# Tuning a minibinder against a Helicobacter GTP cyclohydrolase 1 type 2 homolog

The starting design is a 67-residue minibinder that lays a sheet and a helix against a GTP cyclohydrolase 1 type 2 homolog from Helicobacter, possibly just one domain of that protein.

Target: MRVAYFYAVLDGLSPFSLQESWDNSGLNLGSLGSEFERVAISLEATLELAQEVKPKTLILTHHPLFFKPLKNFDPTLYPCNIAQILIQKSCSLIALHTNFDQTHLNAHFASLLGFEGLQAHGFALQGKLESTPLEDLAQQVQERLNPALCAFRAGG

Starting binder: MKKEKKYILFRDDSGYGLVVELEKDDDDGVTVTIRPFSEDEVDEFEDPIDSENYSDTFNEVLFELLQ

This is the structural model for those sequences.
């Protein structure tokens, strides 16, 4: 499958144009004309992930790999150390960052916490809840979001 | 009057994530805000509560969306 096709699908689901002005959501590594054979999902690209992925993997992350403009490519330093490995494996990376927060993650967190009727306010969701002692509400939020963790990395 | 405010952070070792802000207003109602934050903002949050669920949440939402 071509990266351009998958990029277009992602753009339809969560338009990259909605990202914050300082963000770098979108194609961070690789070419739209490249082909891939599998997908990996991770919050971010790490050196461990780069070492573990198979060649021709499209990596989807929340956090961009390249956040600040590079003045040089030093493969001994982050993020170029990760980028070098991924390039050598013919991998691509698309970040779904602040646009994805706006379109999916903010609402999902609201749902997990049982908050209904929140409205968009810039890049945030905001609303009012019934009168509740704030300490009790904070503890309930924490308890809903601290179940036993399963580390999950989708391999395709 | 002091505004009572709580922050719950959903992040991992990357330092990026979402914050849930809970603020008690004058009528005992609670204003909730859910928004992204950067690592540079962490010192601005008074007595934050950290959570370790963020990685699983992104992966789950994106995986289900692509099904």
């Amino acid at each position: 499958m071509r990266v351009a096709y998958f990029y277009a699908v992602l753009d339809g689901l969560s338009p990259f144009s909605l990202q914050e002005s300082w963000d770098n959501s979108g194609l961070n590594l690789g070419s739209l004309g490249s082909e891939f054979e599998r997908v990996a999902i991770s919050l971010e690209a790490t050196l461990e992930l780069a070492q573990e992925v198979k060649p021709k993997t499209l990596i989807l992350t929340h956090h961009p790999l390249f956040f600040k403009p590079l003045k040089n490519f030093d493969p001994t330093l982050y993020p170029c150390n990760i980028a070098q490995i991924l390039i050598q494996k013919s991998c691509s990376l698309i970040a779904l960052h602040t646009n994805f927060d706006q379109t999916h993650l903010n609402a999902h967190f609201a749902s997990l916490l049982g908050f209904e009727g929140l409205q968009a306010h810039g890049f945030a969701l905001q609303g009012k809840l019934e009168s509740t002692p704030l300490e009790d509400l904070a503890q309930q939020v924490q308890e809903r979001l601290n179940p036993a963790l399963c580390a999950f990395r989708a391999g395709g | 009057m002091k505004k009572e405010k709580k922050y719950i952070l959903f992040r991992d070792d990357s330092g990026y994530g979402l914050v849930v802000e809970l603020e008690k207003d004058d009528d005992d109602g609670v204003t909730v805000t859910i928004r992204p934050f950067s690592e540079d903002e962490v010192d601005e949050f008074e007595d934050p509560i950290d959570s370790e669920n963020y990685s699983d949440t992104f992966n789950e939402v994106l995986f289900e969306l692509l099904q």

The binder's third strand pairs with a target strand, with V30, V32 and I34 making backbone hydrogen bonds to the target's L129, G127 and L125. Its second helix rests against a largely hydrophobic surface that includes the target's I41, L43 and F100. Nothing here is measured in a lab: every structure is computed, and every effect is judged from the modelled interface.

## I8L

The binder's I8, in its first strand, touches target helix residues A138 and V141. Does I8L carry a predicted binding penalty?

None, and no bonus either. Leucine keeps both partners and reaches Q142, suggesting that either isomer suits this spot. The starting design remains the current lead.

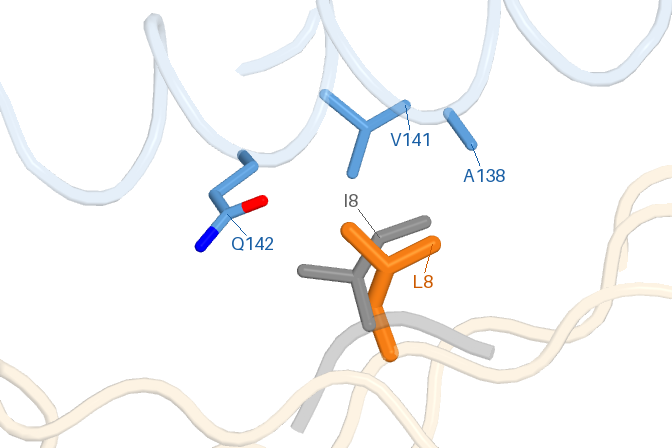
I8L near target A138, V141 and Q142, with the old side chain gray, the new one orange and target residues blue. In every panel, a dashed line is a polar contact in that particular model; the text counts only contacts that most of the models share.

## D12Y

Binder loop residue D12 touches the target's L43 and lies near the like-charged E44. Can the D12Y mutant out-bind the current lead in the model?

No, it ties. Tyrosine removes the charge and settles against target H62 and H63, but contact with L43 is lost, perhaps canceling any gain.

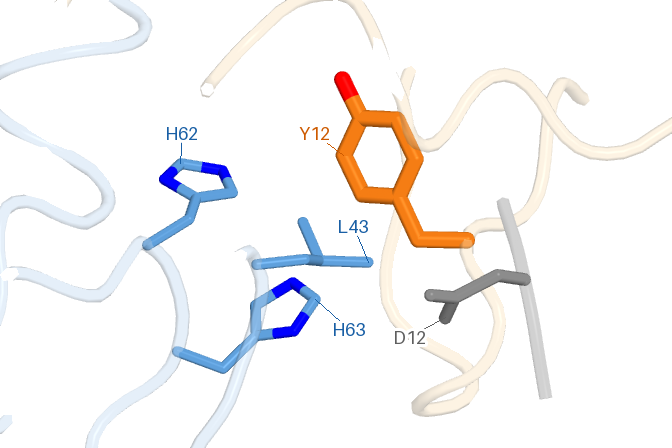
D12Y with target L43, H62 and H63.

## Y54F and L65V

In the binder's second helix, Y54 touches target L43, H62 and F109 and hydrogen-bonds to H62, while L65 meets L13, F100 and H104. What happens to predicted affinity with Y54F and L65V?

It holds steady. Phenylalanine keeps the same neighbors without the hydrogen bond, and valine no longer reaches F100. Neither lost contact seems essential.

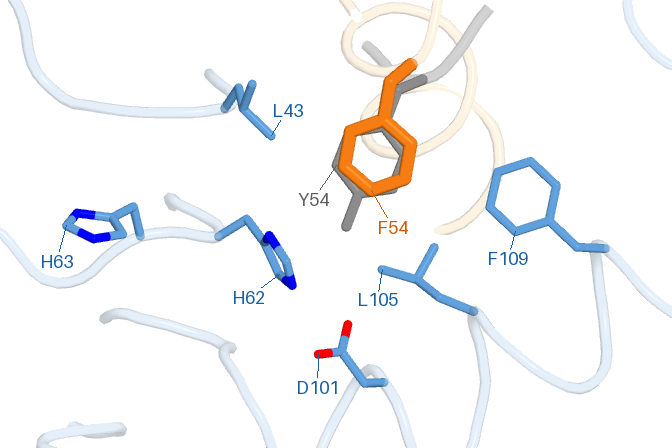
Y54F among target residues including L43, H62 and F109.

## D12E and D28L

Binder D12 sits by target L43 and E44, and D28, in the third strand, makes a backbone hydrogen bond to target S131. Where does the D12E/D28L mutant land relative to the current lead?

On par, by prediction. Glutamate hydrogen-bonds to target H62 and H63, while leucine only grazes K128, and the salt bridges from binder D25 and D27 to K128 disappear. These polar gains and losses may balance.

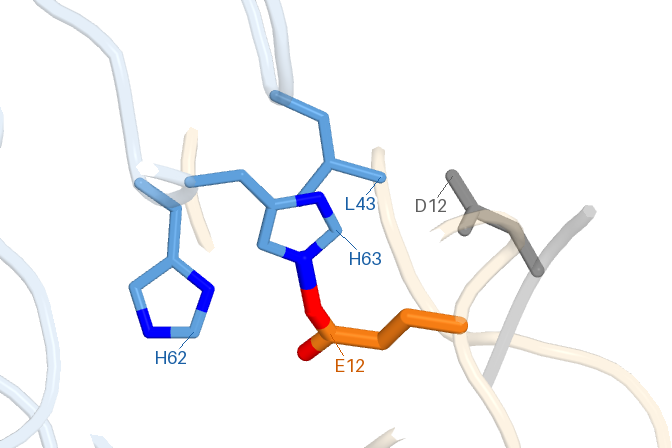
D12E with target L43, H62 and H63.

## Y16W and F63Y

The binder's loop residue Y16 leans on target H63, and its helix residue F63 on I41. Is any binding penalty expected from Y16W with F63Y?

No, nor any benefit. Tryptophan adds contact with target F67, while tyrosine just brushes I41, possibly an even trade.

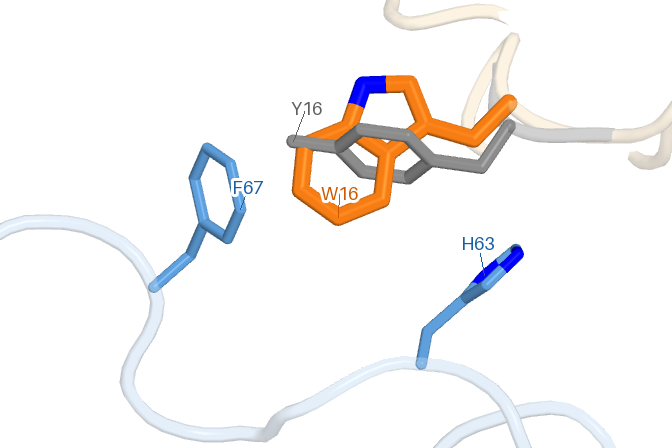
Y16W with target H63 and F67.

## I49V

I49, in the binder's fourth strand, touches target Q142. Is the I49V mutant predicted to out-bind the current lead?

No, the two are about level. Valine still reaches Q142, so the extra carbon of isoleucine appears dispensable. The starting design still leads.

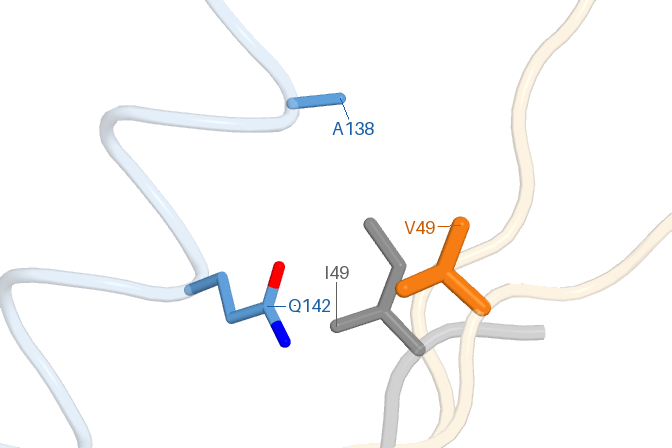
I49V with target A138 and Q142.

## F58V

F58, in the binder's second helix, is surrounded by target I41, S42, L43, T61, H62 and F100. What happens to predicted affinity when F58V is introduced?

It rises sharply, and this mutant becomes the current lead. Valine touches target L43, H62 and L105. Along the same helix, binder N59 gains contact with S42, and L66 with I41 and L60. The ring was probably too bulky, and a smaller hydrophobic side chain lets the helix seat better.

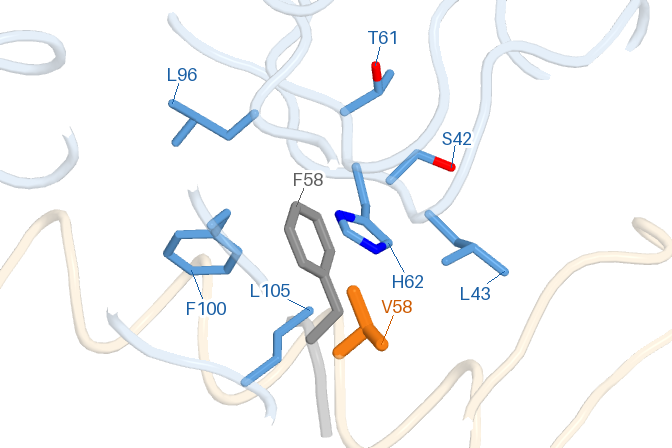
F58V among target residues including L43, H62, F100 and L105.

## T57F

The neighboring binder residue, T57, touches target F109. Where does the T57F mutant land relative to the current lead?

Below it, in the prediction. Phenylalanine spreads across target helix residues L105, H108, F109 and L112, while binder Y54 loses touch with F109. The rings may compete for space, but the contacts do not clearly explain the drop.

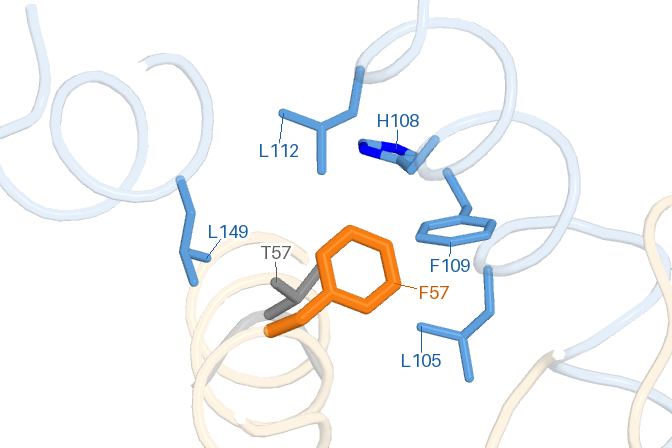
T57F with target L105, H108, F109 and L112.

## F10M, V20M and T31P

In the binder's sheet, F10 touches target F109, L113 and L145, V20 touches L113, and T31 touches Q126. Do F10M, V20M and T31P bring a predicted binding penalty?

Yes, they do. M10 retains only F109, M20 meets L113 and F115, and P31 skims G127 and K128. Proline lacks a backbone NH and may distort the pairing strand, though the lost aromatic packing could also be responsible.

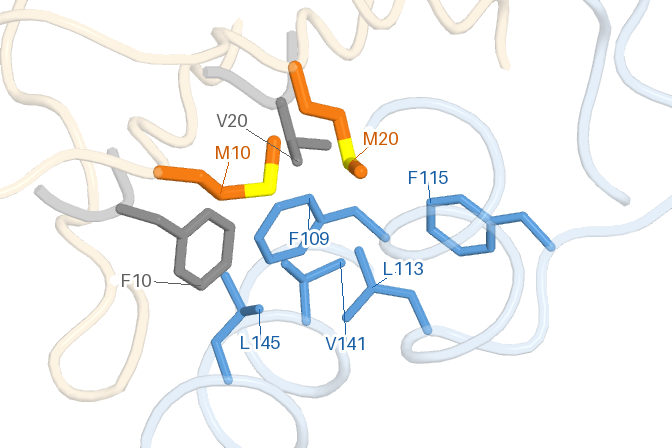
F10M and V20M with target F109, L113, F115, V141 and L145.

## T33K, I49T and N53A

Binder T33 hydrogen-bonds to target Q126, I49 now only brushes Q142, and loop residue N53 has no stable partner. Can the T33K/I49T/N53A mutant out-bind the current lead in the model?

No, it falls short. Lysine gives up the hydrogen bond and lies against target A124, threonine meets Q142, and alanine grazes L145. Losing a strand-friendly threonine and its bond is a plausible cause, but no mutation is isolated.

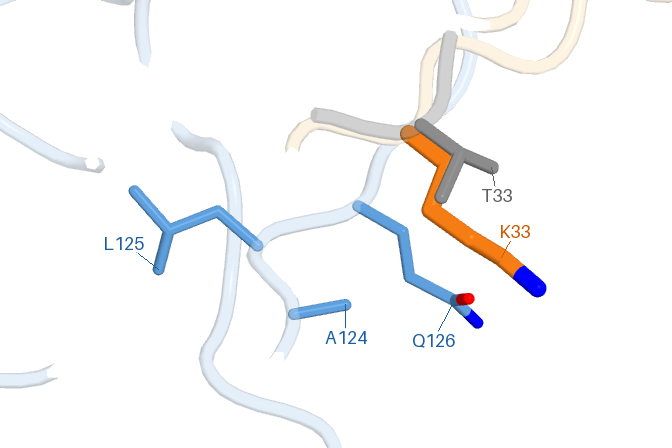
T33K with target A124, L125 and Q126.

## N59S

Binder helix residue N59 touches target S42 and hydrogen-bonds to the backbone of L43. What does N59S do to predicted affinity?

Affinity falls. Serine makes only glancing contact with target I41, S42 and L43, and is probably too short to replace the amide's hydrogen bond. The F58V mutant remains the current lead.

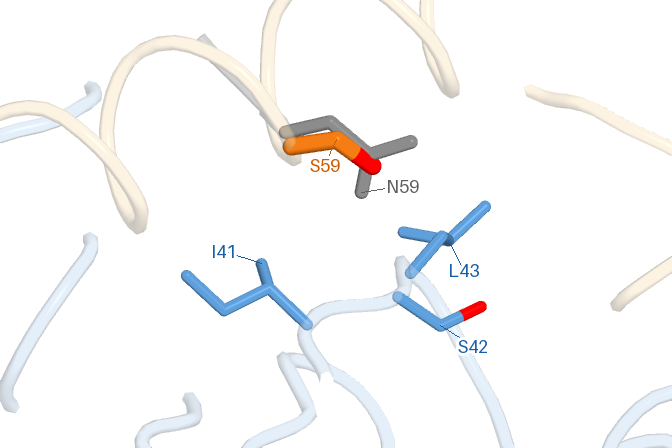
N59S with target I41, S42 and L43.

## E4Q, N53G and T57F

The binder's E4, in its first strand, grazes target L134, N53 has no lasting contact, and T57 touches F109. Where does the E4Q/N53G/T57F mutant land?

Above the current lead in predicted binding, so all three mutations carry forward. Q4 still only grazes L134, G53 has no steady partner, and F57 again covers L105, H108, F109 and L112. Since T57F alone scored worse, its companions evidently matter. Glycine might loosen the loop enough to accommodate the ring, but its effect cannot be separated from that of E4Q.

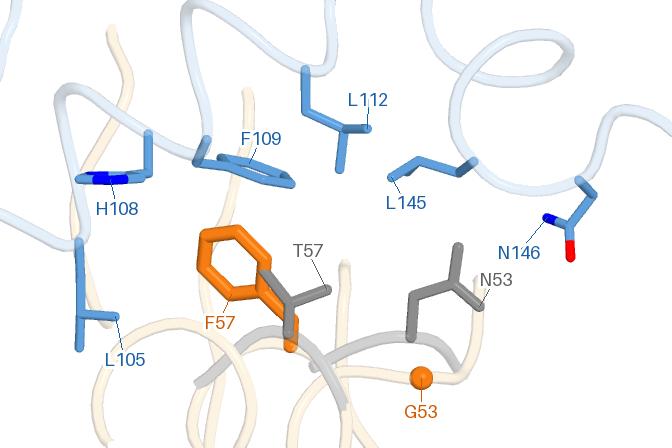
T57F and N53G with target residues including L105, H108, F109, L112 and L145.

## E46P

Binder loop residue E46 makes no consistent contact with the target. Any predicted binding penalty from E46P?

None, and no gain. Proline also stays clear of the target, and the loop apparently tolerates its rigidity. The current lead stands.

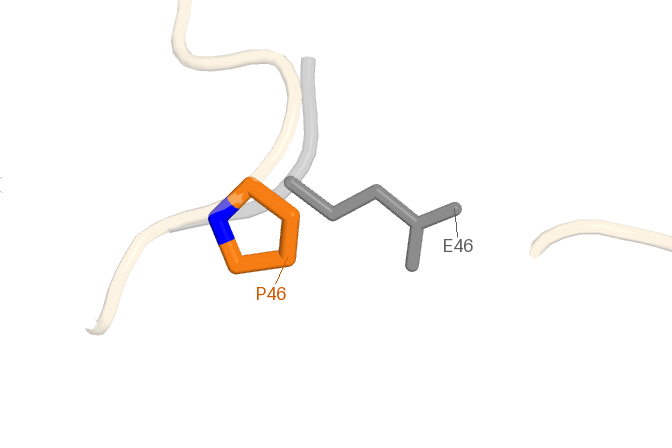
E46P, with no target residue close enough to be drawn.

## L18E and V20A

In the binder's second strand, L18 touches target F109, and V20 touches F109 and V141. Is the L18E/V20A mutant expected to out-bind the current lead?

No, it draws level and is not kept. Glutamate lies against target L105 and F109, close to the like-charged D101, and alanine retains only F109. The contacts leave unclear why these changes cost nothing overall.

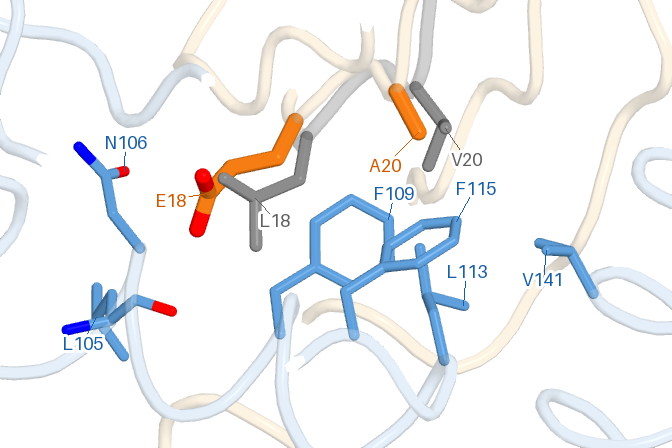
L18E and V20A with target residues including L105, F109 and V141.

## L22V

Further along that binder strand, L22 meets target helix residues L134, L137 and A138. How does predicted affinity respond to L22V?

It drops, so leucine stays. Valine keeps L134 and L137 but misses A138, suggesting that this hydrophobic patch needs the longer side chain.

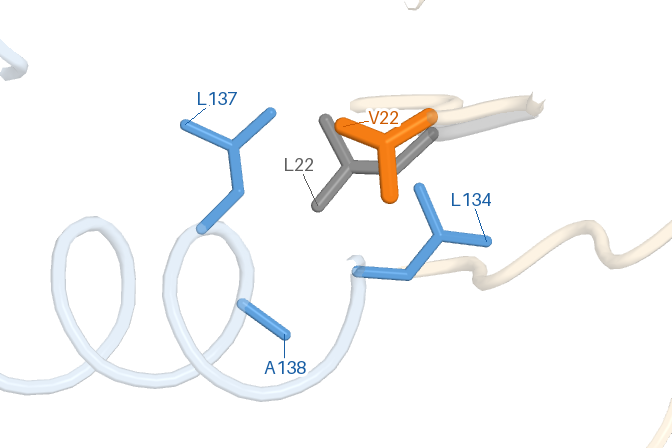
L22V with target L134, L137 and A138.

## G29E and P36A

In the binder's third strand, G29 skims target K128, L129 and E130, while P36 rests on D101 and F123. Where does the G29E/P36A mutant land relative to the current lead?

Above it, by prediction, and it takes over as the current lead. Glutamate forms a salt bridge with K128 as binder D27 loses its own, and alanine only brushes D101 and N106. Binder Y16 also gains contact with target L43 and a hydrogen bond to E44. A better-placed charge, a more relaxed strand end, or both could be responsible.

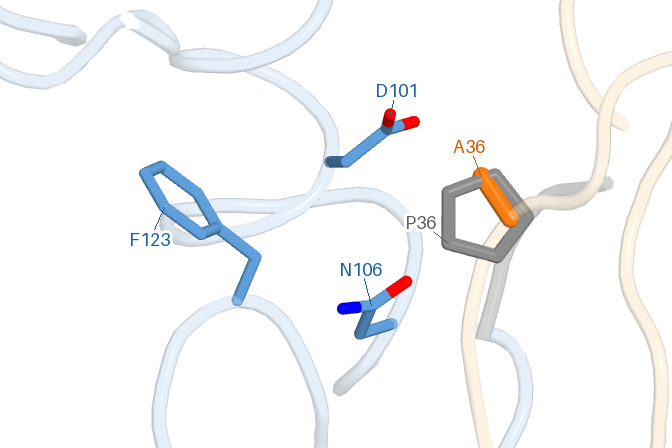
P36A with target D101, N106 and F123.

## L18E

Binder L18 still rests on target F109. Is there a predicted binding penalty from L18E alone?

Yes, a large one. Glutamate keeps F109 but sits near the target's negative D101, and binder Y16 loses L43 and E44. Charge repulsion and poor solvation are likely costs. The earlier tie shows that they depend on context: V20A may have made room for the glutamate, or the lead of that time may have been more tolerant.

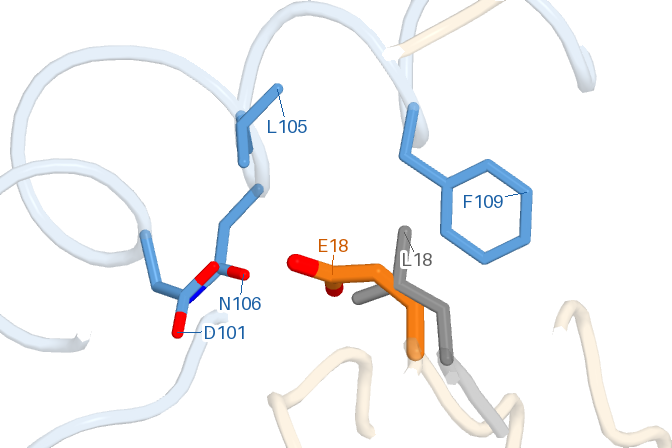
L18E with target D101, L105, N106 and F109.

## F10I, S14K and L18E

Binder F10 touches target F109 and L145, loop residue S14 has no steady partner, and L18 touches F109. Can the F10I/S14K/L18E mutant out-bind the current lead in the model?

No, it falls far short. Isoleucine keeps both partners and lysine forms a salt bridge with target E44, but E18 again lies near D101. L18E alone causes a large drop on this lead, so it is the likely culprit, and the other mutations fail to rescue it.

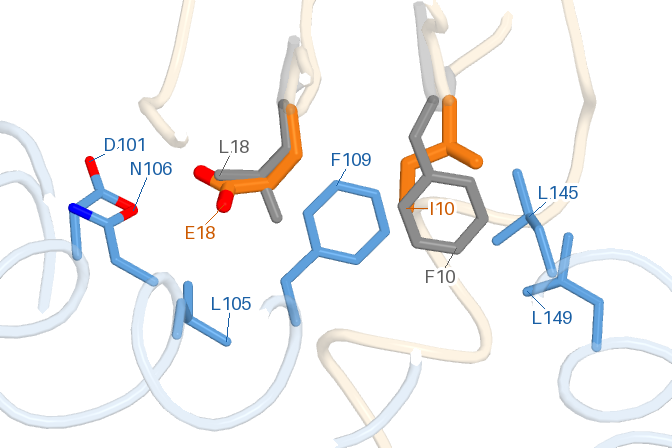
L18E and F10I with target residues including D101, F109 and L145.

## The best design and what the target wants

The best design overall carries E4Q, G29E, P36A, N53G, T57F and F58V. Its interface is confidently modelled, and its predicted binding is far better than that of the starting design.

Final binder: MKKQKKYILFRDDSGYGLVVELEKDDDDEVTVTIRAFSEDEVDEFEDPIDSEGYSDFVNEVLFELLQ

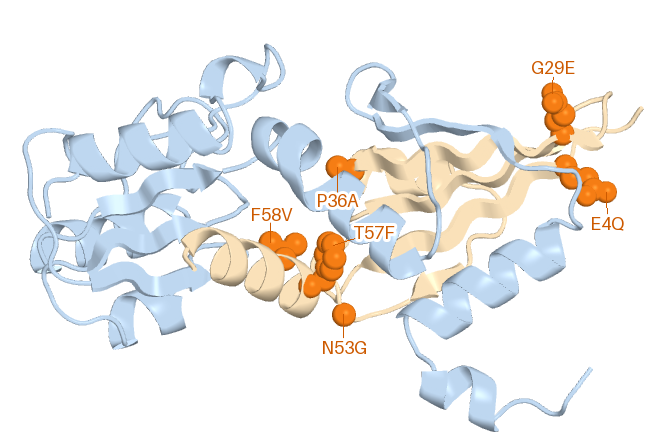
The final complex, with the target pale blue, the binder pale orange and side chains that differ from the start as orange spheres.

The predictions favor a binder that pairs a strand with the target and seats a helix closely against it. Binder V30, V32 and I34 hold the strand pairing throughout, while V61, L62, L65 and L66 supply the helix's hydrophobic face. The clearest preference is for valine over phenylalanine at binder position 58, facing target L43 and H62. Position 59 favors asparagine, which reaches the backbone of L43. Phenylalanine at 57 is favored only alongside E4Q and N53G.

On the binder's sheet, the predictions favor leucine at 18 against target F109 and at 22 against L137 and A138. Glutamate at 29, facing target K128, is favored together with alanine at 36. Binder positions 8, 12, 46 and 49 tolerate some substitutions without predicted gain.

The predictions argue against shortening binder residues 22 or 59, and against an acid at 18 near target D101, although one mutant with V20A tolerates it. Proline at 31 and lysine at 33 are suspect, though each is tested only in combination. Throughout, how well a side chain fits appears to matter more than how many neighbors it touches.